A protein surface that mixes lysines and arginines with acidic and nonpolar side chains poses a problem of compensation: a binder must strip water from these groups and repay the cost with well-placed partners. Here the surface belongs to mouse alpha-tocopherol transfer protein-like (Ttpal), and the binder is a 121-residue nanobody. All structures and binding outcomes below are predictions from a modelled interface, not measurements.

Target sequence: MSEESDSLRTSPSVASLSENELPLPPPDPPGYVCSLTEDLVTKAREELQEKPEWRLRDVQALRDMVRKEYPYLSTSLDDAFLLRFLRARKFDYDRALQLLVNYHGCRRSWPEVFSNLRPSALKDVLNSGFLTVLPHTDPRGCHVLCIRPDRWIPSNYPITENIRAVYLTLEKLIQSEETQVNGIVILADYKGVSLSKASHFGPFIAKKVIGILQDGFPIRIKAVHIVNEPRIFKGIFAIIKPFLKEKIANRFFLHGSDLNSLHTNLPRNILPKEYGGTAGELDTASWNAVLLASEEDFVKEFCQPMPACDNLLGQPLLPEGLISDAQCDDSMRAMKSQLYSCY

Starting nanobody: QVQLQESGGGLVQPGGSLRLSCAASGFTFSSYEMSWVRQAPGEGREWVSSISSSGSTIYYADSVKGRFTIARDNVKNTLYLLMDSLKSDDTAVYYCARGYDEEGYYGMDVWGQGTQVTVSS

Structure prediction before any mutation:
Amino acid sequence: MSEESDSLRTSPSVASLSENELPLPPPDPPGYVCSLTEDLVTKAREELQEKPEWRLRDVQALRDMVRKEYPYLSTSLDDAFLLRFLRARKFDYDRALQLLVNYHGCRRSWPEVFSNLRPSALKDVLNSGFLTVLPHTDPRGCHVLCIRPDRWIPSNYPITENIRAVYLTLEKLIQSEETQVNGIVILADYKGVSLSKASHFGPFIAKKVIGILQDGFPIRIKAVHIVNEPRIFKGIFAIIKPFLKEKIANRFFLHGSDLNSLHTNLPRNILPKEYGGTAGELDTASWNAVLLASEEDFVKEFCQPMPACDNLLGQPLLPEGLISDAQCDDSMRAMKSQLYSCY
Amino acid sequence: QVQLQESGGGLVQPGGSLRLSCAASGFTFSSYEMSWVRQAPGEGREWVSSISSSGSTIYYADSVKGRFTIARDNVKNTLYLLMDSLKSDDTAVYYCARGYDEEGYYGMDVWGQGTQVTVSS
């Protein structure tokens, strides 16, 4: 049993402290209280390697790694916040740390999307019905994020507002521990998407959005269901496919107009009438109300001024290139001393 | 060759019971999530139940909760669906399906031929 290893892979928690090393630190503030049901605890153990008896030790190990490897990184160190990253990387400390670093770096490097990210700033997108979360989860407890590009009129607002609404929604969804464990499913309705509209999602934007979802955001995407895709969809997919990891690319399911194919994965009783379901008409107002009710939380967490970069050696912000899971160990060592808390 | 073969369907009165079996071969059965999916005449396919690779995590559609029981035997490479309190709405072809990959990522890539269940008075 490997309980103690080098500081880059695993870190011993409180159990390794020596009484001769201190004065005693102040007590930690009240910590995390798990809200998972017993079934979700079992699922987290099986799928994520989350062991309730070690959970807080694992969180402390990640915290210690952040303090040691990235002492100037401006981040929350709260138990609940760090746990999101452990869950998204199956409790692999090095990969969770890299995800945390990428999460902050992406936000710093793309202020057009991440600055002032709050529901009241996005009313045009929310009112358009471009995206919603369906009111019912799928059979595995995944929320279904429904995206409808046909609802976007480019002259009304730029594509970055759609991207902002996606990340706003993902930030709300990952606050739920159930979602951290279960993940989400995406239902994308490509009805009516023209070549002109598709050209706004070029390779540069595709690389950034997909890179953040895969390597810079602590969420698990279990499937992407595409319906009503036009003939030009192969061209759209060809633009995004080079940026997808192979496992993620295999999670794209193209149904065309064949709703029976969709229904083998998303049962009719959770789908709205528009997708052959029995759950009533598509409802965008309920999700919009959920987001708007969270306005103060978003302002508190995401709309504060970024910390000034006044104590660093002038080293660059986190690079635009995201570090994939396959490269985590090498990237951690190469970047160890170069990252700063001032994004 | 990866194969799934269902059996145990038949004609039953409302309120009756059936046990479906699905024999799996050609892959490591214990590594995969397994599902039952049904298709009524003239309808789309409807997911019924899923069971994790170890059997420890189980999901049911609302329409069958409390009446159906999914189980697996990883020694015999067999998936089961115990159906009680059957209703006419349960009439369908029942398919056994294998999860898409070993990591609990859902989606179904291998299907059986199906077994007919008919509930009629």

Residues are numbered sequentially along each chain, not by an antibody scheme. Each mutant alters the working design, the best nanobody so far, and is compared with it. The starting design has no reliably predicted position on the target.

If we make Tyr105→Glu in the nanobody's third binding loop, CDR3, predicted binding stays equally poor. An aromatic ring gives way to a carboxylate, but neither version docks convincingly, so there are no contacts to compare. Tyr105 stays.

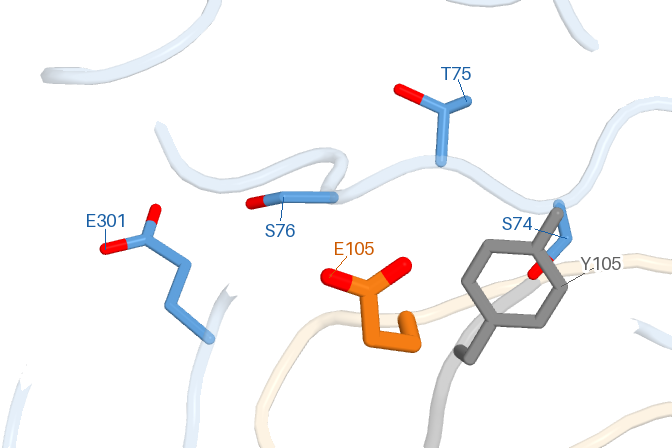
Tyr105→Glu near target Ser74, Thr75, Ser76 and Glu301, with the old binder laid onto the new pose, the old side chain gray, the new one orange and target residues blue. Each close-up shows one of several predicted models, with close polar atoms joined by dashes; some don't hold up in repeat predictions, and the text doesn't count them.

Against the target, Gly99→Val with Gly104→Ser makes for an unchanged binder in the prediction. Replacing glycines generally restricts a backbone, but these CDR3 mutations yield no dependable complex and are dropped.

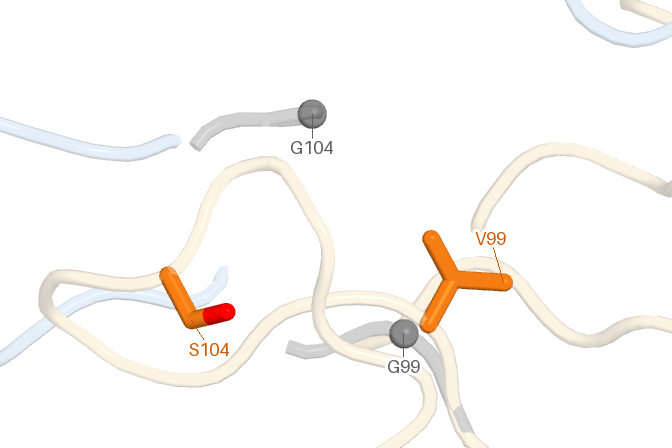
Gly99→Val and Gly104→Ser, with the old binder laid onto the new pose and no target residue near enough to draw.

Our calculations indicate that Glu102→Thr with Gly104→Thr is neutral toward complex formation. CDR3 loses a charge and gains two branched side chains, yet its placement remains uncertain. We keep the starting sequence.

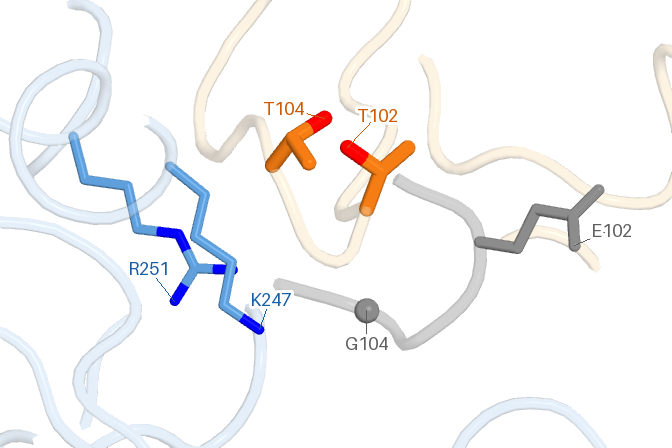
Glu102→Thr and Gly104→Thr near target Lys247 and Arg251, with the old binder laid onto the new pose.

The predicted interaction between the target and the single Gly104→Thr mutant benefits greatly. The nanobody now adopts a credible pose, although Thr104 only grazes target Lys222. So slight a contact hardly explains the gain; threonine may instead favor a useful loop shape. The previous mutant also had Thr104, which suggests that threonine at 102 cancels the benefit. Gly104→Thr enters the working design.

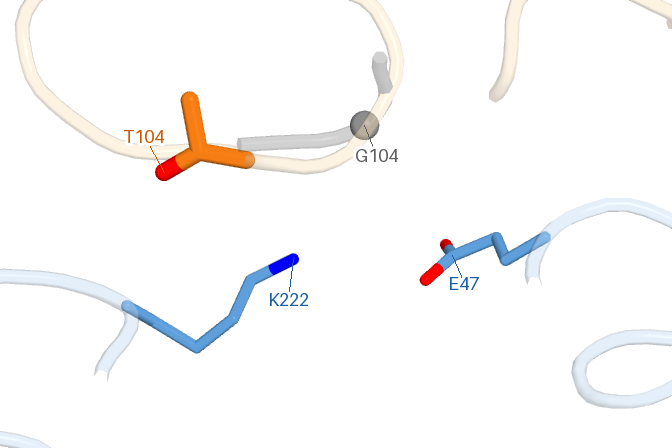
Gly104→Thr with target Glu47 and Lys222.

With Glu102→Ser and Thr104→Ser, the binder's modelled hold on the target is tighter. Neither residue at 102 makes a lasting contact. At 104, the glancing touch on target Lys222 becomes a hydrogen bond to its backbone, perhaps because losing a methyl group allows a closer approach. The two effects cannot be separated, and both serines are carried forward.

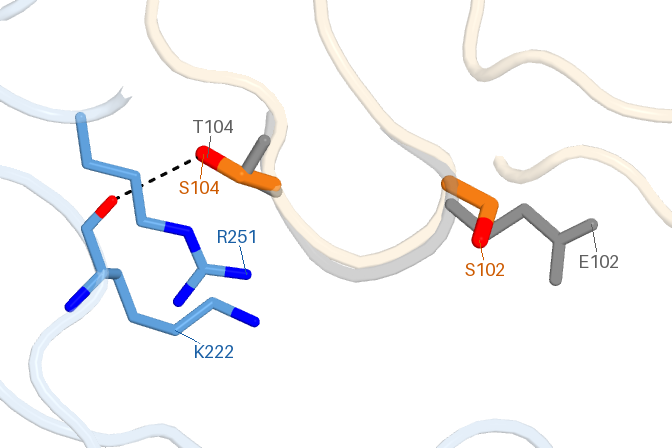
Glu102→Ser and Thr104→Ser with target Lys222 and Arg251.

If we make Ser102→Glu and Glu103→Asp, predicted binding goes down. In the working design, Glu103 forms salt bridges with target Lys90, Lys247 and Arg251, plus a backbone hydrogen bond to Lys222. Asp103 keeps only the bridge to Lys90. Glu102 picks up Lys247, but binder Gly107 loses its backbone hydrogen bond to target Asn265. Aspartate, one methylene shorter, probably cannot reach across this basic cluster. Neither mutation is kept.

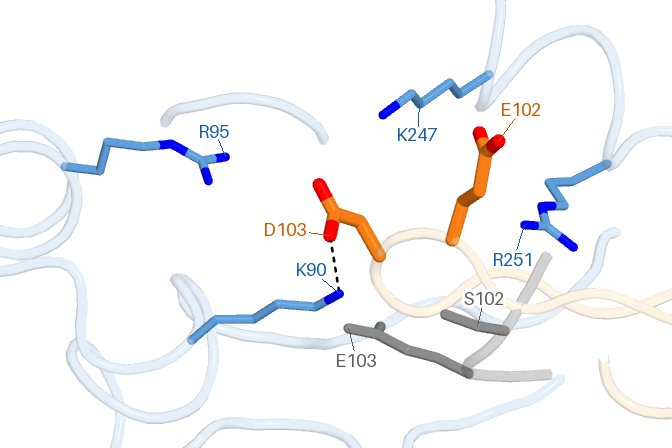
Ser102→Glu and Glu103→Asp near target Lys90, Arg95, Lys247 and Arg251, with the old binder laid onto the new pose.

Together, Ser35→Asn in CDR1, Ser50→Tyr in CDR2 and Ser102→Glu make for a worse predicted binder. Asn35 gains a hydrogen bond to target Arg140, but the bulky Tyr50 merely brushes that arginine, where Ser50 had bonded to it. Position 102 still lacks a stable partner. Elsewhere, binder Tyr105 gains contacts with target Lys43 and Lys222, while Gly107 again loses its bond to target Asn265. The gains apparently fail to cover the losses, and the working design stands.

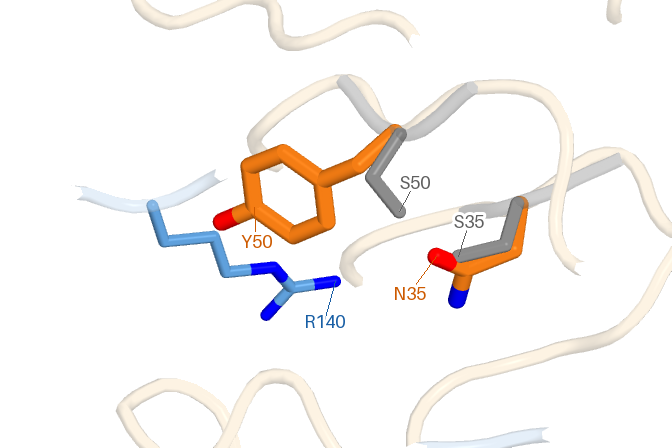
Ser35→Asn and Ser50→Tyr with target Arg140.

Our calculations indicate that Ser102→Glu, Glu103→Gln and Ser104→Asp together strongly disfavor complex formation. No reliable pose survives. Glutamine has the length of Glu103 but not the charge behind its salt bridges, and Asp104 replaces the hydroxyl-bearing residue that bonded to the backbone of target Lys222. No single mutation can be blamed, but flanking acids do not appear to substitute for one at 103. All three are discarded.

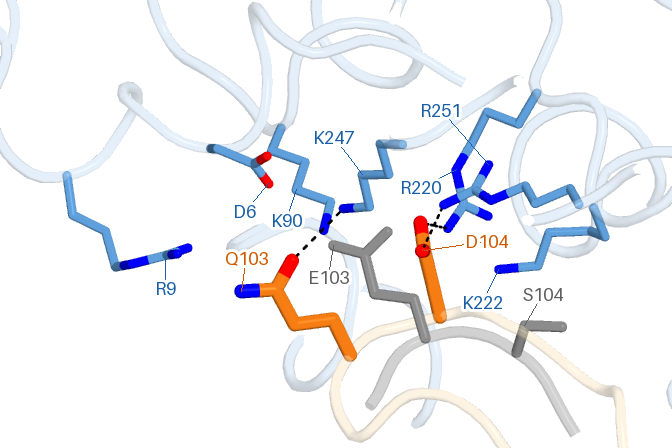
Glu103→Gln and Ser104→Asp with target Asp6, Arg9, Lys90, Arg220, Lys222, Lys247 and Arg251.

The modelled interaction between the target and the mutant carrying Arg98→Lys and Ser102→Glu suffers slightly. Neither basic residue at 98, at the base of CDR3, steadily contacts the target. Glu102 gains a salt bridge to target Lys247 and binder Tyr106 settles against target Leu266, but Ser104 loses its hydrogen bond to target Lys222. An added ion pair may not repay the cost of desolvation and a lost bond. The mutant is set aside.

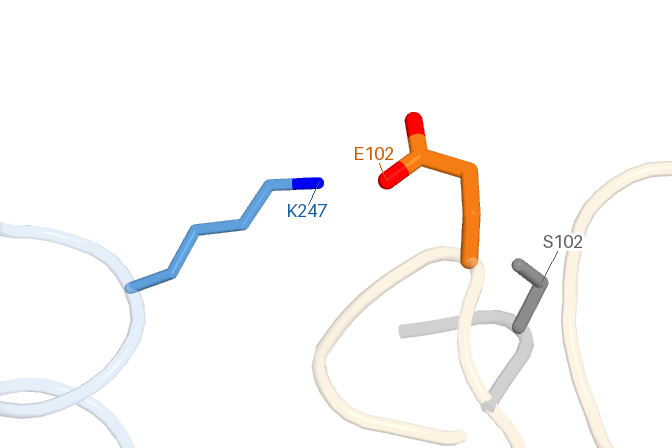
Ser102→Glu with target Lys247.

With Glu33→Thr in CDR1, Ala61→Val in the framework and Val110→Tyr in CDR3, the predicted hold is far tighter. Val61 rests against target Pro267, a nonpolar contact that alanine did not sustain. Positions 33 and 110 have no persistent contacts before or after. Binder Arg45 gains a backbone hydrogen bond to target Thr264. There are apparent costs: Ser50 and Ser104 lose their hydrogen bonds, and Glu103 presses against the like-charged target Glu47. Better framework contact plausibly outweighs these, although no mutation is tested alone. All three join the working design.

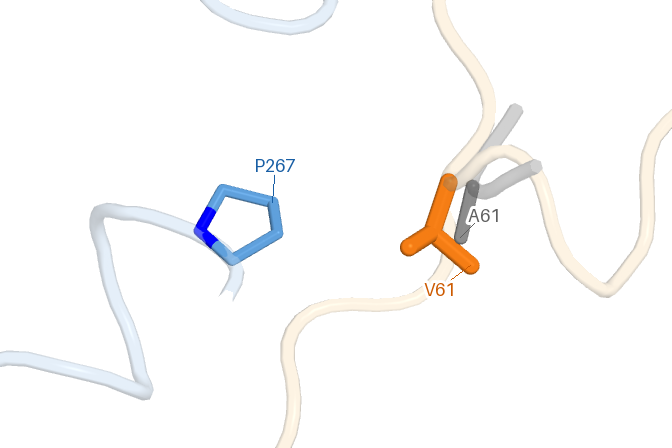
Ala61→Val with target Pro267.

If we make Ser50→Val, Arg98→Lys and Met108→Tyr, predicted binding goes up. Val50 lies against target Arg140, which serine was now scarcely reaching; arginine offers a hydrocarbon stem as well as a charge. In CDR3, Met108 had no stable partner, whereas Tyr108 leans on target Thr264 and hydrogen-bonds to its backbone. Position 98 remains without steady contact. Framework Trp47 gains a backbone-to-backbone bond with target Thr264 and contact with Pro267, and binder Tyr105 replaces Glu103 in packing against target Glu47. The three mutations are kept together.

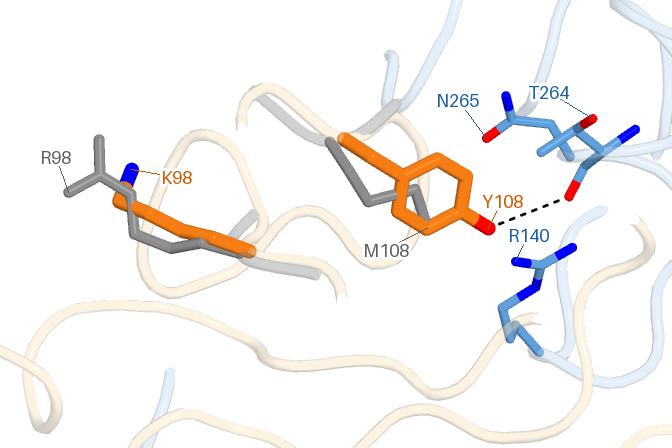
Met108→Tyr and Arg98→Lys with target Arg140, Thr264 and Asn265.

Against the target, Tyr59→Asp in CDR2 makes for a far worse binder in the model. Tyr59 hydrogen-bonds to target Lys43 and lies against Arg140; with aspartate, the nanobody no longer docks reliably. An acid might seem suited to two basic neighbors, but the ring's reach and broad surface probably matter more. Tyr59 stays.

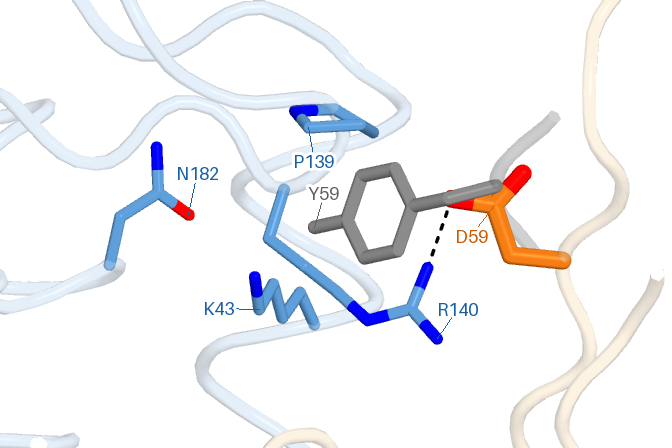
Tyr59→Asp with target Lys43, Pro139, Arg140 and Asn182.

Our calculations indicate that Val50→Glu with Tyr59→Trp strongly disfavors complex formation. Glu50 keeps the packing against target Arg140 and adds a salt bridge. Trp59 touches both Arg140 and Lys43 but lacks tyrosine's hydrogen bond. Binder Ser52, Ser53 and Ser54 gain bonds to target Glu46, while Arg45 and Trp47 lose theirs to target Thr264, and Trp47 leaves Pro267. This suggests a shift toward CDR2 at the expense of more valuable framework contacts. Both mutations are rejected.

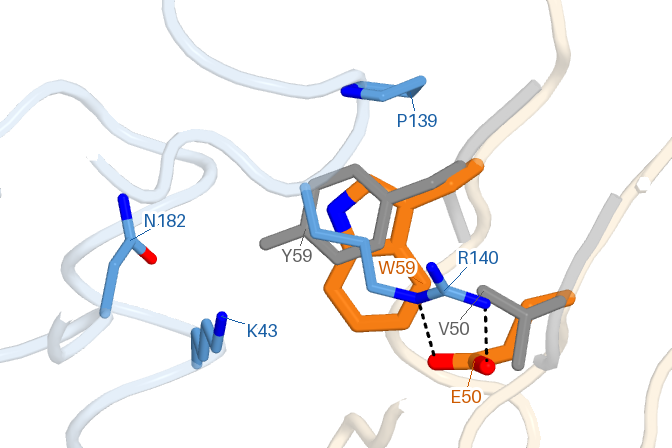
Val50→Glu and Tyr59→Trp with target Lys43, Pro139, Arg140 and Asn182.

The predicted interaction between the target and the mutant carrying Thr33→Ala, Ser53→Trp and Ser102→Asp is essentially unaffected. Positions 33 and 102 make no lasting contact in either form, and Trp53 in CDR2 only skims target Glu46, where serine had no steady partner. These side chains seem too peripheral to matter here, and the working design is retained.

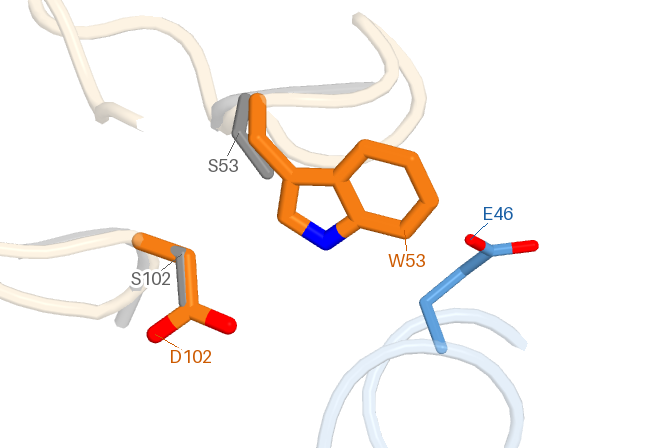
Ser53→Trp and Ser102→Asp with target Glu46.

The best design overall carries Glu33→Thr, Ser50→Val, Ala61→Val, Arg98→Lys, Glu102→Ser, Gly104→Ser, Met108→Tyr and Val110→Tyr. It has a confidently modelled interface and is predicted to bind far better than the start.

Final nanobody: QVQLQESGGGLVQPGGSLRLSCAASGFTFSSYTMSWVRQAPGEGREWVSVISSSGSTIYYVDSVKGRFTIARDNVKNTLYLLMDSLKSDDTAVYYCAKGYDSESYYGYDYWGQGTQVTVSS

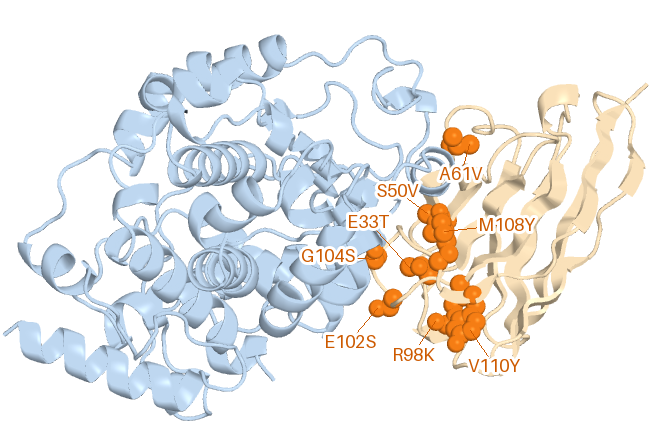
The final complex, with the target pale blue, the binder pale orange and side chains that differ from the start as orange spheres.

For this target, the predictions favor glutamate at binder position 103, which in the final model reaches target Lys90, Arg220, Lys222 and Lys247. Beside it, they favor a small hydroxyl residue at 104, where serine is once more bonded to the backbone of Lys222. Target Arg140 appears best served by packing from binder Trp47, Val50, Tyr59, Tyr105 and Tyr106, the last of which also covers target Cys142, Val185, Ala223 and Leu266. Along target Thr264 to Pro267, the favored arrangement combines valine at 61 and tyrosine at 108 with backbone hydrogen bonds from binder Arg45, Trp47 and Gly107.

The predictions argue against shortening or neutralizing Glu103, replacing Tyr59, or putting threonine at 102, although several of these lessons rest on combined mutations. They also discourage adding a salt bridge at the cost of established packing and backbone hydrogen bonds.